The target is the addiction module toxin RelE from an unclassified Candidatus Omnitrophota bacterium.

Target sequence: MAEYAAYYFQTEGGRAPVEEFINGLDPAAQRKFFFKRSLLEEFGPRLPQPHAKRLEENLYELRFETHAGQIRAFYCFDGKRIILVHAMKKKTQKLPAQEFALAVQRKNTYLAHKG

Starting nanobody, numbered sequentially along the chain: QVQLVESGGGSVQAGGSLRLSCAASGNTEYLAMMGWFRQAPGKEREGVAALPTVLPETYYADSVKGRFTVSLDNAKNTVYLQMNSLKPEDTALYYCAAREPGAKLRWGRPEDYGYWGQGTQVTVSA

Folding the sequences together gives this model.
Amino acid sequence: MAEYAAYYFQTEGGRAPVEEFINGLDPAAQRKFFFKRSLLEEFGPRLPQPHAKRLEENLYELRFETHAGQIRAFYCFDGKRIILVHAMKKKTQKLPAQEFALAVQRKNTYLAHKG
Amino acid sequence: QVQLVESGGGSVQAGGSLRLSCAASGNTEYLAMMGWFRQAPGKEREGVAALPTVLPETYYADSVKGRFTVSLDNAKNTVYLQMNSLKPEDTALYYCAAREPGAKLRWGRPEDYGYWGQGTQVTVSA
């Protein structure tokens, strides 16, 4: 079976915003993220709700609950690569339009510049 | 940690049926795969059937396809193995096993599994 691997989107300056976000979480929340990332790497695009949700063409969100609220991490596929483009702590049910737009922008930026 | 407790083993004549159960308790939320292994005397432990905790898929050894069915009751954290049309070569000690993610969809390698039950004997007489 094909195997997936997760990577962090990097800005032009080499920063990895999702990695920075995850590193700022408490250890229990980090463990939940790493577990969900491992599920995604093992099951790929077949990972179903409630773990993952398709938002639009080649843009998905990975969800998990923490004591401080729900965390959502946005990703897209590039073949067997899973590109984590954005992460946020969600305080409300609605996904703010700006957070969604940022995820889409980073997906498009990554896909436009890959070699 | 995760504890696994099997039940349902026993003796049966060839052609008969048995249903094994495996109750899981503890930190079961971090499991990715659950299933059944067996070990006959003088042989290596081998995968029999397994299923991922997050997909409606099931995996089987070729020797049991069409005769055995694995299922999961999420509400009870219990994995079942329905064994039909049993043969003498199915005689073995059957183990429930579970693992966390990271084995790249492999289901049948004992070394990938971190949690094991004590085993339940299944004996099929000719």

Every structure and every effect on binding described here comes from computation, not from experiment.

The A103R mutant, changed in CDR3, is predicted to bind the target more strongly than the starting design. A103 only grazes target E42, whereas the arginine packs against target E3 and E41 and hydrogen-bonds to the backbone of Y4. A long, positive side chain plausibly suits this acidic patch, although binder L105 stops packing on target E42. This mutant becomes the current lead.

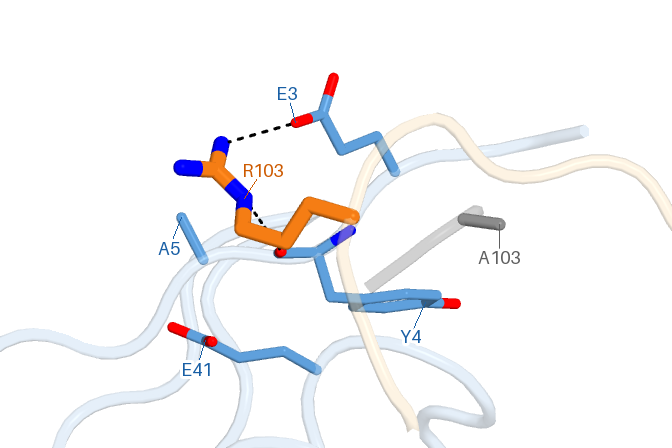
A103R near target E3, Y4, A5 and E41, with the old side chain in gray, the new one in orange and target residues in blue. These views use one predicted model apiece and draw its polar contacts as dashes; the description keeps to bonds found in a majority of the models.

Carrying A32L in CDR1, the binder is predicted to bind far worse than the current lead. The alanine sits at the fringe of target L39, E42 and F43, and with leucine there is no reliable model of the complex. There may be too little room here for a larger side chain, and A32 stays.

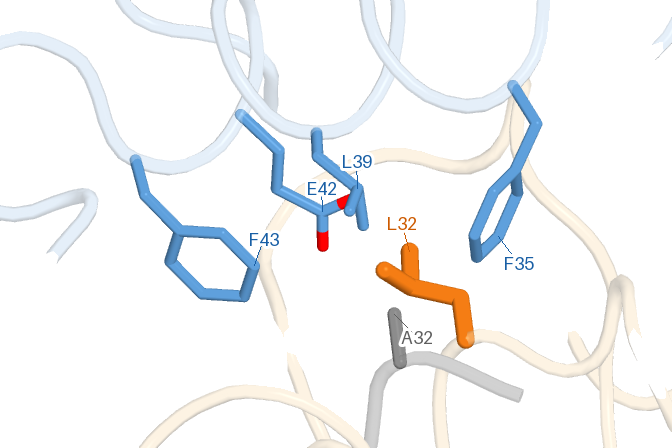
A32L beside target F35, L39, E42 and F43.

P101Q, in CDR3, likely disfavors complex formation and is dropped. The proline rests on F35, S38 and L39 of a target helix, while glutamine finds no lasting contact and the pose shifts. Binder R99 loses its salt bridge to target E42, G102 its backbone hydrogen bond to E42, and L55 its packing on target R46. New contacts from binder E29, A32 and R103 apparently do not compensate. The compact ring probably both fits the helix and shapes the loop.

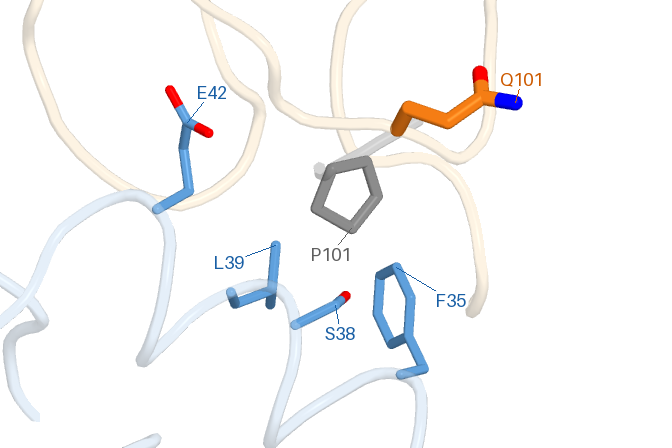
P101Q with target F35, S38, L39 and E42.

All told, the CDR3 mutant K104R is expected to bind the target more strongly. The lysine packs against target E3, and arginine keeps that contact while adding a salt bridge. Its broad guanidinium group may pair with the carboxylate more readily than the lysine amine does. The current lead now carries A103R and K104R.

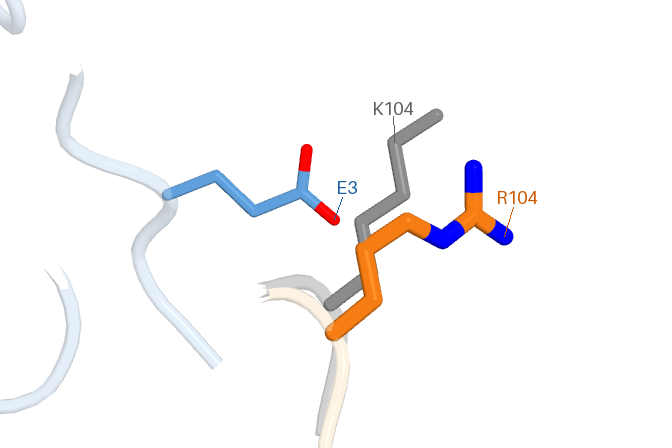
K104R next to target E3.

With E29D in CDR1, the binder is modelled to bind much like the current lead. The glutamate brushes target K32 and F35, and the shorter aspartate brushes only F35. Binder R103 gains a salt bridge to target E3, with no evident net benefit. E29 is retained.

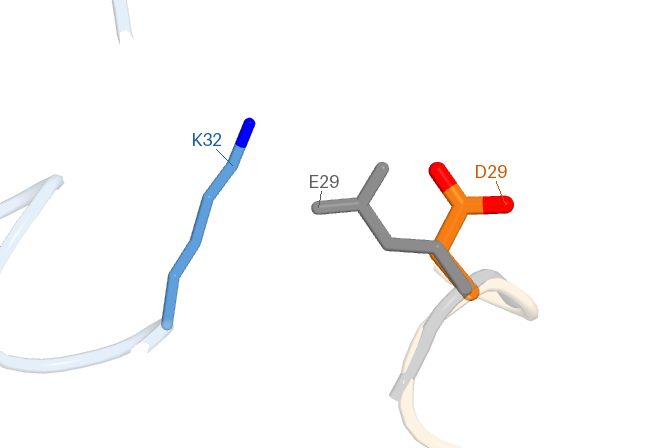
E29D near target K32.

Together, P52S and V54F in CDR2 and R99G and P101A in CDR3 likely disfavor complex formation strongly, and none is kept. In the current lead, P52 lies on target F43, V54 on L39, F43 and H51, and P101 on F35, S38 and L39, while R99 pairs with E42. The mutant has no dependable pose. It alters much of the hydrophobic contact surface and removes a charge pair at once, so no single change can be blamed.

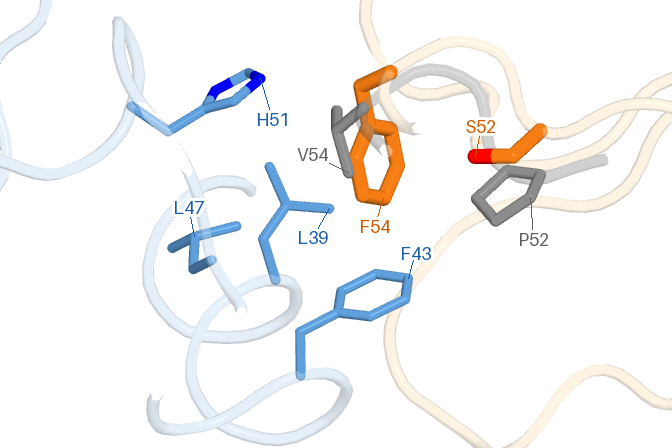
V54F and P52S with target L39, F43, L47 and H51.

The mutant combining M33G, L55P, Y59D and R104I is predicted to bind far more weakly and is set aside. Before the changes, L55 in CDR2 packs on target F43, R46 and P48, and R104 forms its salt bridge to E3. M33 in CDR1 and Y59 in CDR2 only skim target E42 and R46, respectively. Afterward, the complex cannot be modelled with confidence. Lost contacts or a backbone disturbed by glycine and proline could be responsible, but the effects cannot be separated.

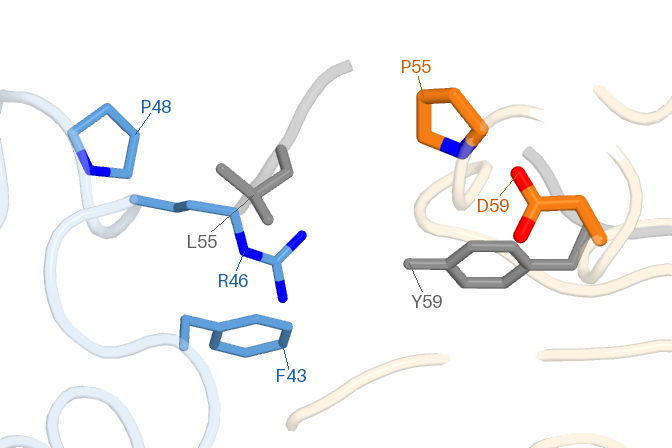
L55P and Y59D with target F43, R46 and P48, the mutant overlaid on the earlier pose.

Carrying Y30F and L31I in CDR1 and L105A and G114A in CDR3, the binder is predicted to bind better than the current lead. F30 covers target R31, K32 and F35 just as the tyrosine does, and I31, like the leucine, only grazes F35. A105 lightly touches target E42 where L105 has no stable contact, and position 114 makes none in either form. Binder R104 stops packing on target E3. These small differences do not explain the gain or single out one change, and all four enter the current lead.

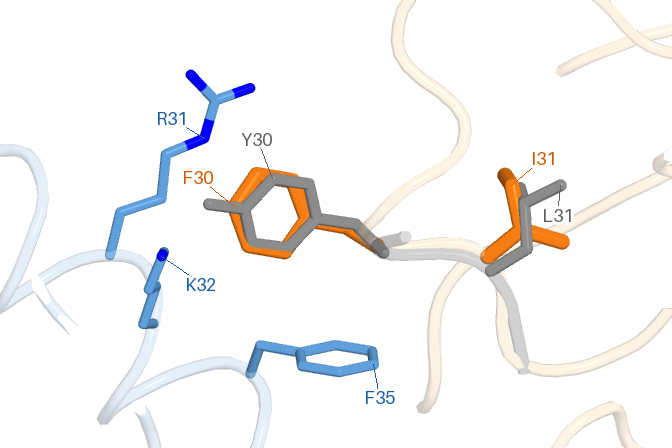
Y30F and L31I with target R31, K32 and F35.

F30L likely disfavors complex formation by a wide margin, so F30 stays. The phenyl ring spans target R31, K32 and F35, whereas leucine hardly reaches F35 and loses the other two. Hydrophobicity alone seems insufficient here. A broad, flat ring is probably needed to meet both the target phenylalanine and the aliphatic stems of the basic residues.

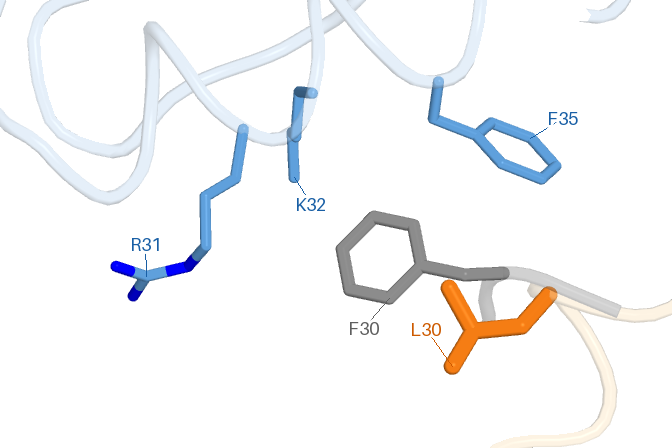
F30L against target R31, K32 and F35.

The F30H mutant is computed to bind the target far more weakly and is also dropped. Histidine still packs on target F35 but gives up R31 and K32. Read alongside leucine, this smaller, more polar ring suggests that covering all three residues matters more than aromatic character as such.

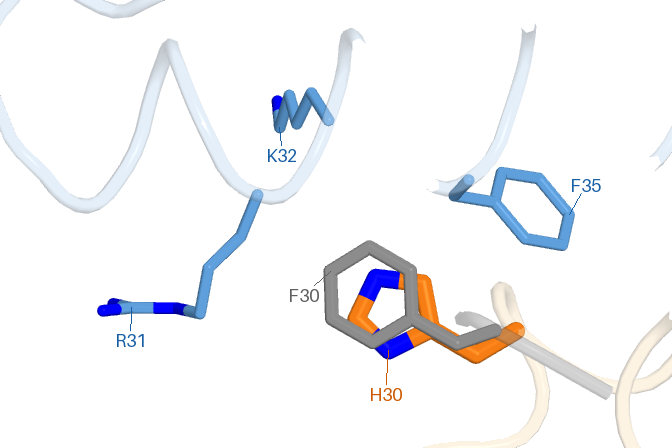
F30H against target R31, K32 and F35.

With P52R, the binder is expected to bind far worse than the current lead. Arginine keeps the proline's contact with target F43 and adds packing and a salt bridge to E42, while binder V54 trades target H51 for P48. The contacts alone do not account for so large a loss. Proline may hold CDR2 in a useful shape, or arginine may crowd a glutamate already paired with binder R99. P52 is retained.

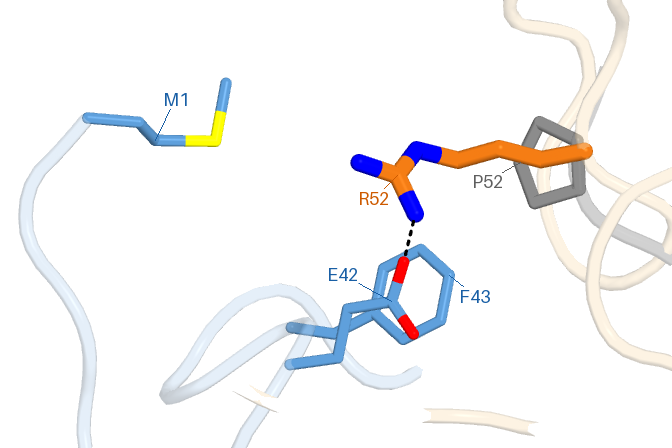
P52R with target M1, E42 and F43.

F30W likely leaves complex formation about unchanged. Tryptophan packs on the same target R31, K32 and F35 as phenylalanine, which fits the idea that this site needs a large aromatic face. The extra bulk brings no clear advantage, and the current lead keeps F30.

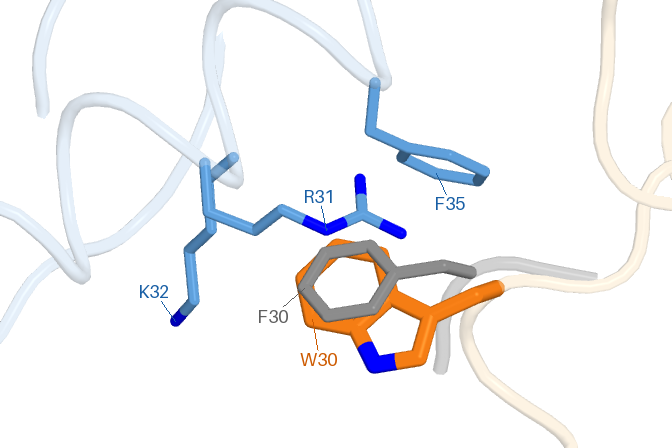
F30W against target R31, K32 and F35.

Overall, the mutant with N27D, A32T, P52L and R99Y is predicted to bind far more weakly and is discarded. N27 in CDR1 has no persistent target contact, but A32 borders target L39 and F43, P52 packs on F43, and R99 pairs with E42. No trustworthy pose emerges after the changes. Positions 32 and 52 have each proved sensitive alone, and tyrosine cannot replace a salt bridge, so several causes are possible.

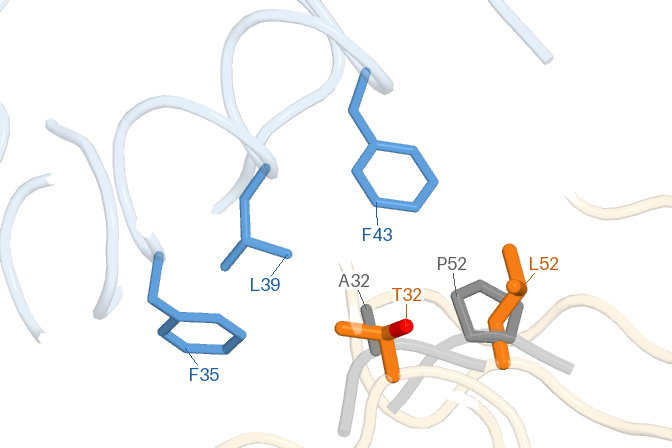
A32T and P52L with target F35, L39 and F43.

Carrying M33F, the binder is modelled to bind about as well as the current lead. The methionine just touches target E42 and F43, while phenylalanine packs properly against F43. The ring is accommodated but yields no clear gain, perhaps because CDR2 already covers much of that target residue. M33 stays.

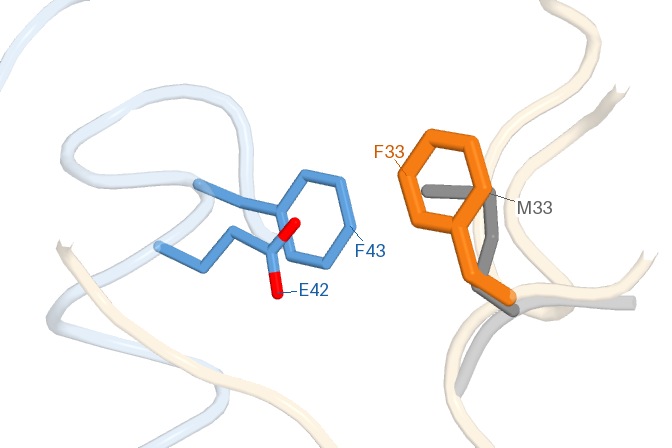
M33F beside target E42 and F43.

R103T likely disfavors complex formation and is not adopted. In the current lead the arginine packs on target E41, and threonine does the same, so the contacts offer little explanation. Since arginine also outperforms alanine here, its reach or its positive charge near the target's glutamates may be what counts.

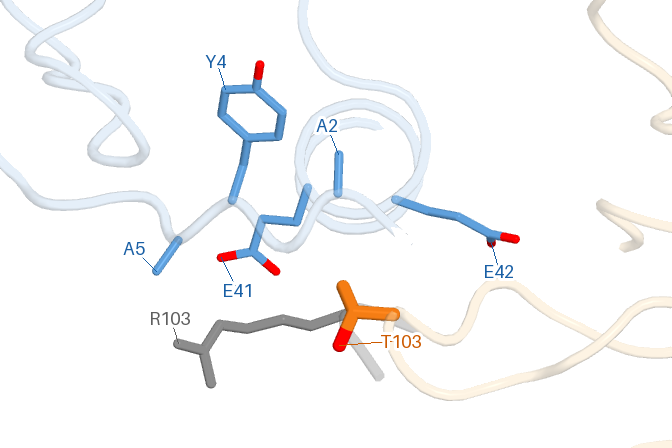
R103T with target A2, Y4, A5, E41 and E42.

On balance, the L55M mutant is expected to bind the target no differently. Leucine packs on target F43 and P48, and the more flexible methionine keeps both while also reaching R46. Either hydrophobic side chain appears to serve, and L55 is kept.

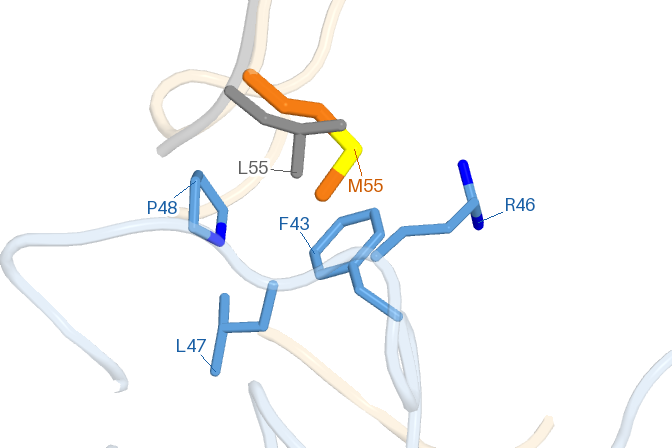
L55M with target F43, R46, L47 and P48.

With E29D, F30Y, R103G and A105R, the binder is predicted to bind far worse than the current lead, and the set is dropped. E29 by now forms a salt bridge with target K32, which D29 loses, merely brushing F35. Y30 keeps target R31 and F35 but not K32. G103 gives up the packing on target E41 and only skims E42, while R105 swaps the alanine's slight touch on E42 for packing on E3. Losing both K32 contacts and the arginine at 103 could explain the result, though no change is isolated. The earlier neutral outcome for E29D comes from a design without that salt bridge.

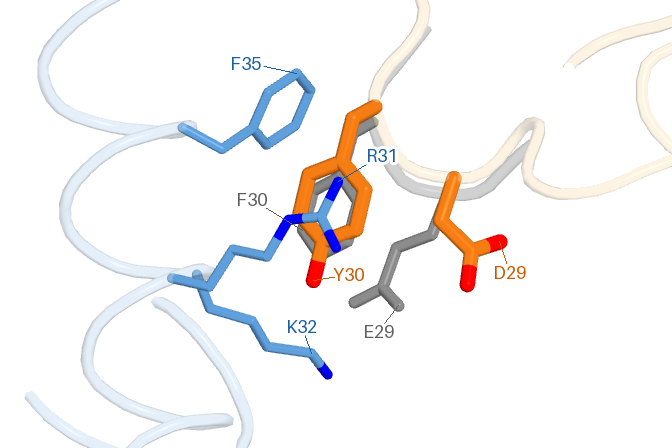
F30Y and E29D with target R31, K32 and F35.

The best design overall carries Y30F, L31I, A103R, K104R, L105A and G114A. It has a confidently modelled interface and is predicted to bind far better than the starting nanobody.

Final sequence: QVQLVESGGGSVQAGGSLRLSCAASGNTEFIAMMGWFRQAPGKEREGVAALPTVLPETYYADSVKGRFTVSLDNAKNTVYLQMNSLKPEDTALYYCAAREPGRRARWGRPEDYAYWGQGTQVTVSA

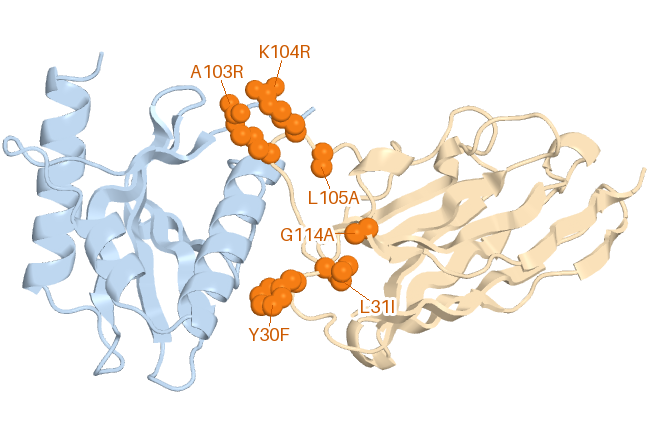
The final complex, with the target in pale blue, the binder in pale orange and the side chains that differ from the start as orange spheres.

The predictions favor a binder that covers the hydrophobic face formed by target F35, L39 and F43 and meets the surrounding charges with opposite ones. Binder position 30 needs a large aromatic across target R31, K32 and F35, with phenylalanine and tryptophan about equal. Proline is preferred at 52, on target F43, and at 101, on F35, S38 and L39. Binder V54 packs on target L39, F43 and H51, though it is never varied alone, and either leucine or methionine at 55 covers F43 and P48.

On the acidic side, the models favor arginine at binder 103, against target E41, and at 104, where the gain comes with a salt bridge to E3 that is not evident in the final model. Binder R99 and the G102 backbone hold target E42, while binder E29 and E57 pair with target K32 and R46. These four contacts look worth preserving, although their individual contributions are not established.

The predictions argue against leucine or histidine at binder 30, added bulk at 32, replacing either proline, shortening R103, and changing several core contacts at once. An extra contact is not enough reason to keep a change: M33F and L55M add packing with no clear predicted benefit, and P52R adds a salt bridge yet is predicted to bind far worse.